Changing a Helical Minibinder Against a Glycosyltransferase Domain, One Design at a Time

The target is a glycosyltransferase subfamily 4-like N-terminal domain-containing protein from Candidatus Amesbacteria. The binder is a 74-residue helical minibinder. Every structure here is modelled, and every change in binding is a computer model's judgment of a predicted interface, not a laboratory measurement.

Target sequence: MKVICIDARFWGIGDTGIGRYTENLIDNLPTANNIRLILLVSAKAVTEPKLEKFEKYVIYNHPYSIASFIETHLALFKIKPDLFHATNLSVPVLWPGKIVVTIHDLIKHYSRGLANTTRHPAVYWLKYLEYLILVRLAIFRAAHIIVPANYWKDILIGKYKLDPQKVSVTYEGVFNLRG

Starting binder sequence: MRRFRRGDDDADRLSYLIRARWALAIAPYLAGPDAEDDLEELERLVADDDTPLTPEQEAEFEALWDRLVARRRR

In the starting design, two binder helices did most of the work. Helix 1 ran across the target from Leu14 and Leu17, which rested on the target's Tyr171, to Tyr29 and Leu30, which reached the target strands around Lys2, Ile4, Leu83 and His144. Midway, binder Trp22 sat among the target's Ile4, Leu25, Leu29 and Pro30 and hydrogen-bonded to His85. Helix 3 added Trp65 and Val69, which covered the target's Ile35, with Trp65 also touching Pro30. Each design below was built on the working design, meaning the best one so far, and compared with it.

The first design carried three mutations in helix 1: Leu17→Phe, Arg21→Trp and Leu30→Tyr. Leu17 had packed against the target's Tyr171. Arg21 had used its side chain to hydrogen-bond to the backbone of Val169 while lying against Thr170. Leu30 had touched Ile4 and Leu83, and its backbone had hydrogen-bonded to Lys2. Applied to the working design, the trio was predicted to disfavor binding strongly, so the start was kept. The model found no reliable placement for the binder, which leaves no new contacts to read. Three larger aromatic side chains may simply have been too much bulk for this face, though the blame cannot be divided among them.

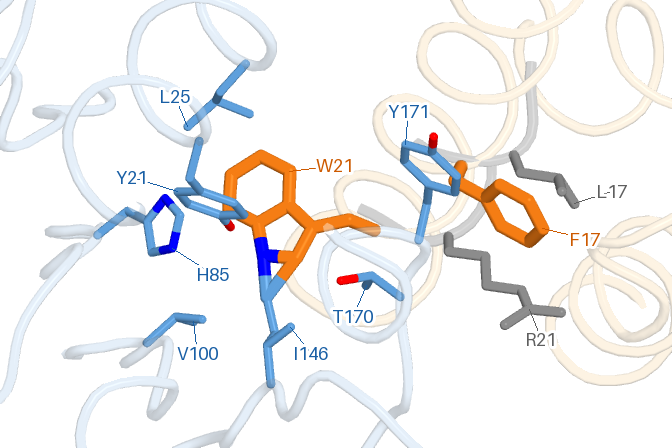
Leu17→Phe and Arg21→Trp beside target residues Leu25, His85, Thr170 and Tyr171, with the old side chains in gray, the new ones in orange and the target's residues in blue. These views use one predicted model apiece and draw its polar contacts as dashes; the text counts only contacts that most of the models share.

The next design paired Ile26→Val in helix 1 with Val69→Met in helix 3. Ile26 had touched the target's Leu83 and Val100, and Val69 had touched Ile35. With both mutations applied, predicted binding went up, and this became the working design. Val26 kept only Leu83. Met69 held Ile35, added Ala32, and gained a hydrogen bond from its backbone to Asn34, while Leu30 now also touched Asp82. The longer, flexible methionine probably covered more of the nonpolar surface, but the two mutations were not tested apart.

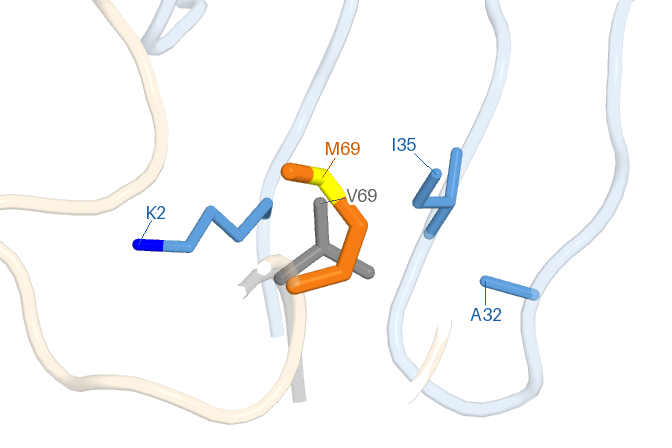
Val69→Met beside target residues Lys2, Ala32 and Ile35.

Trp22→Tyr and Glu62→Gln came next. Trp22 was the central aromatic of helix 1, bonded to the target's His85; Glu62, in helix 3, had no steady contact. The pair was predicted to be neutral for binding, and the working design stayed in place. Tyr22 kept Leu25, Leu29, Pro30 and the hydrogen bond to His85, gave up Ile4 and picked up Ile146. Gln62 used its side chain to bond to the backbone of Thr31, while binder Phe61 lost its contact with Pro30. Tyrosine, also aromatic and able to hydrogen-bond, seems a workable stand-in for tryptophan here.

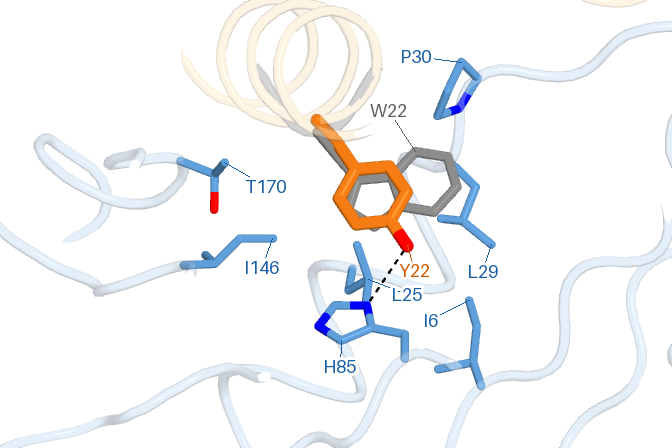
Trp22→Tyr beside target residues Leu25, Leu29, Pro30, His85 and Ile146.

The following design combined Ala25→Asn with Arg73→Gln. Ala25, in helix 1, packed on the target's Ile146. Arg73, in the tail, only skirted Lys2 and Lys98. After these mutations, the binder was predicted to hold the target about as tightly as the working design, which was retained. Asn25 kept Ile146, added His144 and hydrogen-bonded to Ser168; Gln73 remained at the margin. The backbone of Tyr29 also bonded to Lys98. A likely reading is that the new polar contacts only paid for placing a polar side chain against a nonpolar neighbor.

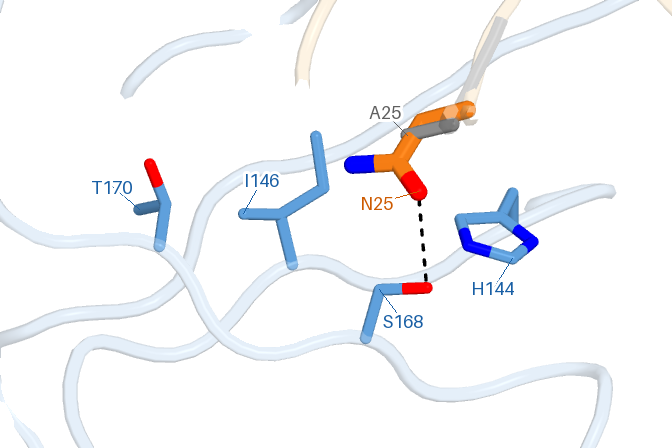
Ala25→Asn beside target residues His144, Ile146, Ser168 and Thr170.

Next came Arg19→Glu with Trp22→Phe, both in helix 1. Arg19 lay against the target's Pro30, and Trp22 held its central position with the hydrogen bond to His85. Applied to the working design, the pair was predicted to disfavor binding by a wide margin, and it was dropped. No dependable pose emerged. Phenylalanine is aromatic but cannot make the side-chain hydrogen bond to His85 that tryptophan and tyrosine both made, which may be part of the cause; the charge reversal at position 19 may be another.

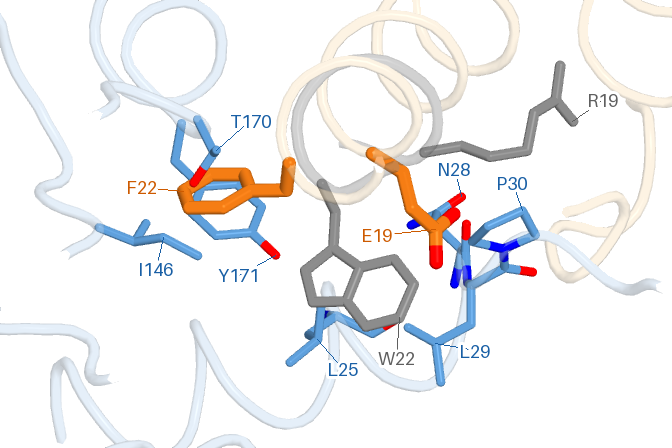
Trp22→Phe and Arg19→Glu laid onto the earlier design's pose, beside target residues Leu25, Asn28, Leu29 and Pro30.

Three mutations followed: Asp10→Pro, Leu14→Tyr and Asp49→Ser. Asp10 hovered near the target's Leu177, Leu14 now rested on Val174, and Asp49, in a loop, made no steady contact. With these in the binder, predicted binding stayed flat, and the working design was unchanged. Tyr14 packed on Phe175 instead of Val174, Pro10 came only loosely near Phe175, and Ser49 touched nothing steadily. Trp65 lost its side-chain hydrogen bond to the backbone of Thr31. One nonpolar contact had perhaps been swapped for another at the edge.

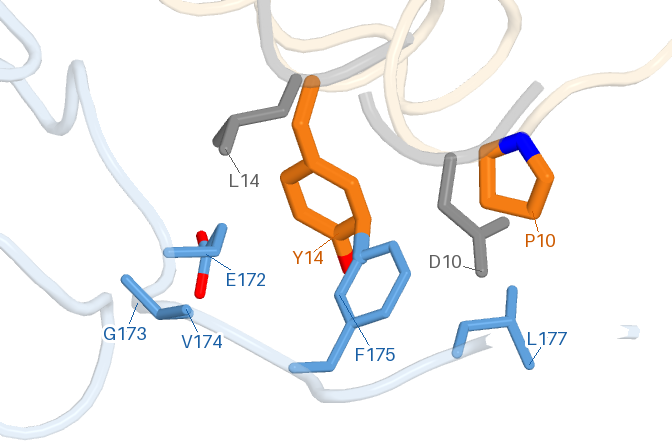
Leu14→Tyr and Asp10→Pro beside target residues Val174, Phe175 and Leu177.

The next design held Ala25→Phe, Leu30→Ala and Ala70→Ser. Ala25 packed on the target's Ile146. Leu30 touched Ile4, Asp82 and Leu83, with its backbone bonded to Lys2. Ala70, in helix 3, lay loosely by Asn34. The set was predicted to be highly unfavorable for binding and was not carried forward. The model could not settle on a pose. Phenylalanine may be too large where alanine fits, but the shortened side chain at position 30 could matter just as much.

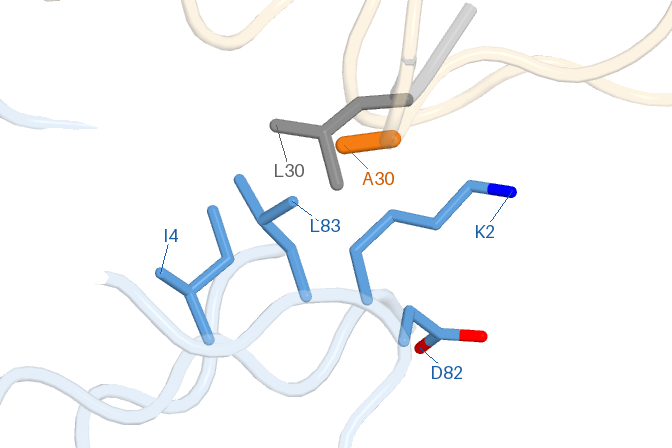
Leu30→Ala beside target residues Lys2, Ile4, Asp82 and Leu83.

Another helix 1 trio was Ser15→Gln, Ile18→Tyr and Leu30→Arg. Ser15 hydrogen-bonded to the target's Asn28. Ile18 was in contact with Asn24, Leu25, Asn28, Tyr171 and Val174, and Leu30 sat by Ile4, Asp82 and Leu83. After the three mutations, the binder was predicted to hold the target far more loosely than the working design, which remained the reference. Again there was no trustworthy pose. A charged arginine replacing leucine beside Ile4 and Leu83 is one plausible problem among three.

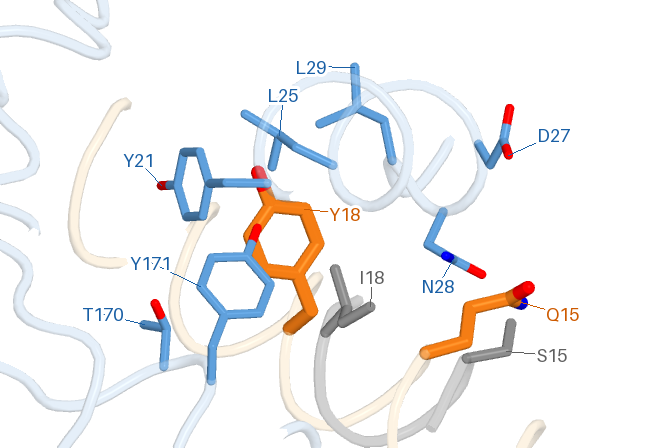
Ile18→Tyr and Ser15→Gln laid onto the earlier design's pose, beside target residues Asn24's neighbors Leu25 and Asn28, and Tyr171.

A smaller change came next: Ser15→Thr with Ala70→Val. Ser15 made its hydrogen bond to the target's Asn28, and Ala70 stayed loosely near Asn34. Applied to the working design, the pair was predicted to disfavor binding, and it was set aside. Thr15 still touched Asn28 but without the hydrogen bond, and Val70 gained nothing firm. Elsewhere, Trp65 lost its bond to the backbone of Thr31, and the backbone of Arg71 lost its bond to Lys2. Fewer polar contacts probably explain the drop, though not which mutation caused it.

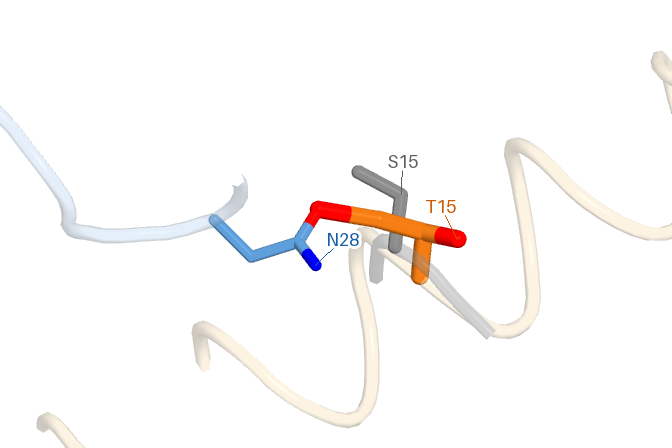
Ser15→Thr beside target residue Asn28.

Then came Ser15→Ala, Arg21→Pro and Met69→Ala. Ser15 was bonded to the target's Asn28, Arg21 lay on Thr170, and Met69 covered Ala32 and Ile35 with its backbone bonded to Asn34. With this set, predicted binding went down, and the working design stood. Ala15 touched Asn28 without a hydrogen bond, Pro21 packed on Val169 and Thr170, and Ala69 kept only Ile35. Leu17's backbone gained a bond to Thr170, Ala25 reached His144 and Tyr29 reached Leu83, but Tyr29 lost His144 and Leu30 lost Asp82. The smaller side chain at position 69 likely gave up useful cover, one possible cost among several.

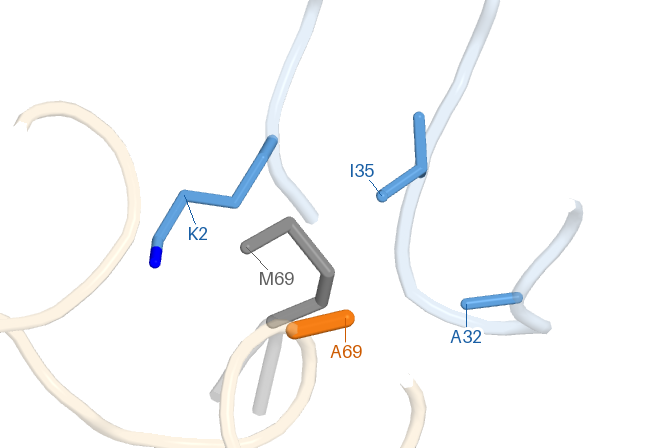
Met69→Ala beside target residues Lys2, Ala32 and Ile35.

The next design brought Tyr29→Met, Leu30→Trp and Met69→Asp. Tyr29 packed on the target's Ala143 and His144 and hydrogen-bonded through its side chain to His144 and to the backbone of Ala143. Leu30 and Met69 had their contacts around Ile4 and Ile35. The combination was predicted to be very unfavorable for binding and was discarded. No pose could be trusted. Methionine cannot replace tyrosine's side-chain hydrogen bonds, a likely loss, though the other two changes may have contributed.

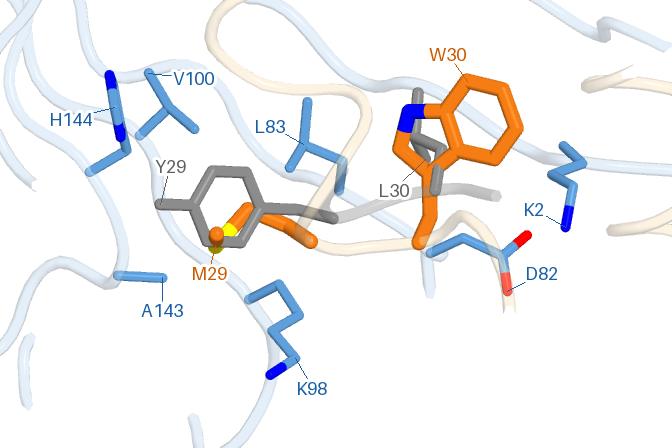
Tyr29→Met and Leu30→Trp laid onto the earlier design's pose, beside target residues Lys2, Leu83, Ala143 and His144.

Ser15→Leu, Arg19→Tyr and Phe61→Leu were tried together. Ser15 bonded to the target's Asn28, while Arg19, from helix 1, and Phe61, from helix 3, both lay on Pro30. After these mutations, the binder was predicted to hold on much more loosely than the working design, which was kept. The binder shifted on the target. Leu15 moved to Val174, Tyr19 touched Asn28 and Pro30, and Leu61 touched nothing steadily. Asp50 gained Tyr171, but Ile18 lost Asn28, and Trp65 lost both Ile35 and its bond to Thr31's backbone. Leucine cannot hydrogen-bond to Asn28 as serine did, which may have helped loosen the fit.

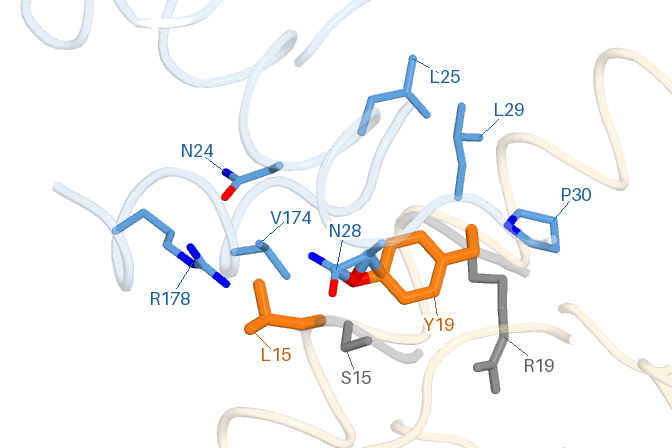
Arg19→Tyr and Ser15→Leu beside target residues Asn28, Pro30 and Val174.

A related pair was Ser15→Ala and Arg19→Leu, replacing the serine bonded to the target's Asn28 and the arginine lying on Pro30. Applied to the working design, the pair was predicted to disfavor binding heavily, so nothing was carried forward. The pose moved again. Ala15 was left only near Asn24 and Asn28, and Leu19 packed on Asn28 and Leu29 instead of Pro30. Ile18 lost Asn24 and Asn28, and Phe61 lost Pro30. Two nonpolar side chains probably suit the polar asparagines poorly.

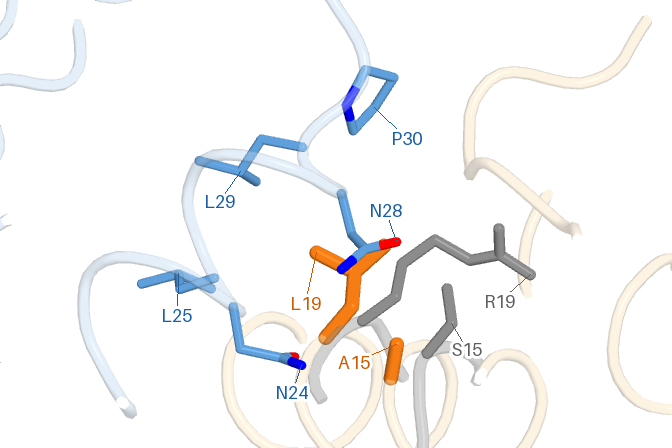
Arg19→Leu and Ser15→Ala beside target residues Asn24, Asn28, Leu29 and Pro30.

Three charge changes followed: Leu14→Lys, Leu30→Glu and Asp66→Arg. Leu14 rested on the target's Val174, Leu30 on Ile4, Asp82 and Leu83, and Asp66, in helix 3, hung loosely near Thr31, Ala32 and Asn33. With all three, binding was predicted to fall sharply, and the working design remained. There was no confident placement to examine. Glutamate at position 30 would put a negative charge near the target's negative Asp82, a plausible but unisolated cause.

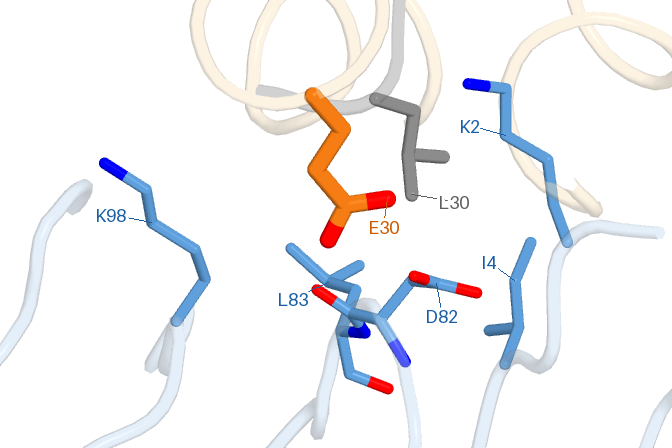
Leu30→Glu laid onto the earlier design's pose, beside target residues Lys2, Ile4, Asp82 and Leu83.

In helix 3, the next mutations were Trp65→Met and Leu68→Glu. Trp65 packed on the target's Pro30 and Ile35 and bonded through its side chain to the backbone of Thr31; Leu68 came only faintly near Lys2. The pair was predicted to be strongly unfavorable for binding, and it went no further. The pose was lost. Methionine lacks both the aromatic ring and the hydrogen-bonding group of tryptophan, probably a real cost, although Leu68→Glu cannot be excluded.

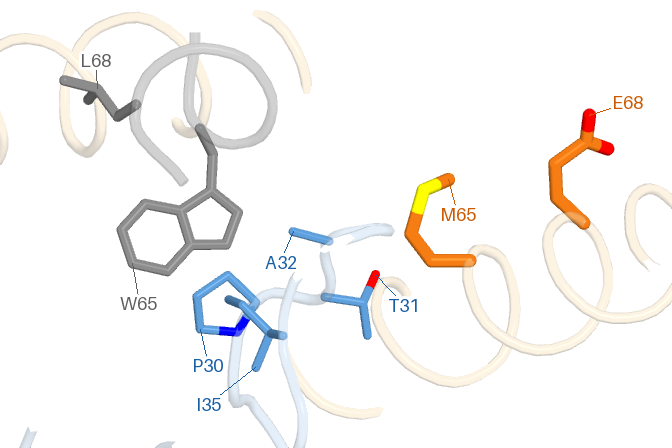
Trp65→Met and Leu68→Glu laid onto the earlier design's pose, beside target residues Pro30, Thr31, Ala32 and Ile35.

Leu14→Tyr then appeared with Glu62→Asp and Asp66→Glu. Leu14 packed on the target's Val174, Glu62 had no steady contact, and Asp66 was loosely placed near Thr31, Ala32 and Asn33. After these mutations, the binder was predicted to hold the target more tightly than the working design, and all three were adopted. Tyr14 packed on Tyr171 and Leu177, and Asp62 still touched nothing steadily. Glu66 packed on Ala32 and Asn33 and hydrogen-bonded to Asn33's side chain and backbone. Arg19 gained Leu29 and a side-chain bond to Asn28's backbone, and Asp50 gained Tyr171, while Ile18 lost Asn24 and Trp65 lost its bond to Thr31. Glutamate's longer acidic side chain probably reached Asn33 better, but the credit is shared.

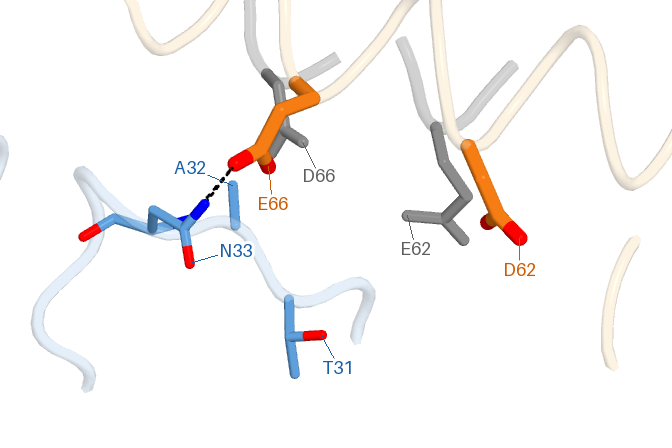
Asp66→Glu and Glu62→Asp beside target residues Thr31, Ala32 and Asn33.

That last design was the overall best, predicted to bind better than the start. It carries Leu14→Tyr, Ile26→Val, Glu62→Asp, Asp66→Glu and Val69→Met.

Final binder sequence: MRRFRRGDDDADRYSYLIRARWALAVAPYLAGPDAEDDLEELERLVADDDTPLTPEQEAEFDALWERLMARRRR

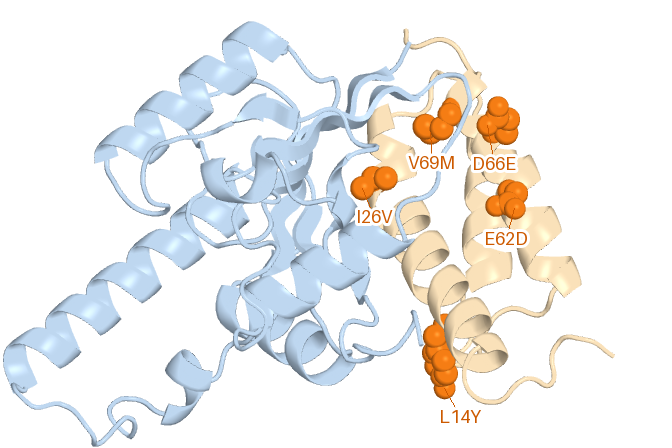
The whole final complex, with the target in pale blue, the binder in pale orange and the side chains that differ from the start as orange spheres.

Taken together, the predictions favor a binder that keeps helix 1 closely fitted. At position 22 they favor an aromatic side chain that can hydrogen-bond to the target's His85: tryptophan serves, tyrosine was neutral, and phenylalanine appeared only in a much weaker pair. Position 30 wants leucine beside Ile4 and Leu83; alanine, arginine, glutamate, tyrosine and tryptophan all came in much weaker designs, though always with partners. Serine at 15, bonded to Asn28, and arginine at 19, near Pro30, also look worth keeping, since every design that replaced either was predicted to be worse. Tyrosine at 29 offers hydrogen bonds to Ala143 and His144. Position 25 tolerated asparagine, while phenylalanine there came with a lost pose.

On helix 3, the predictions favor tryptophan at 65 over Pro30 and Ile35, a long nonpolar methionine at 69, and glutamate at 66 facing Asn33. Tyrosine at 14 is acceptable at the edge, neutral in one setting and part of a gain in another. What to avoid is charge or excess bulk against the nonpolar strands, and the loss of side chains that hydrogen-bond to the target. Because mutations were nearly always combined, these remain leads to test singly, not settled rules.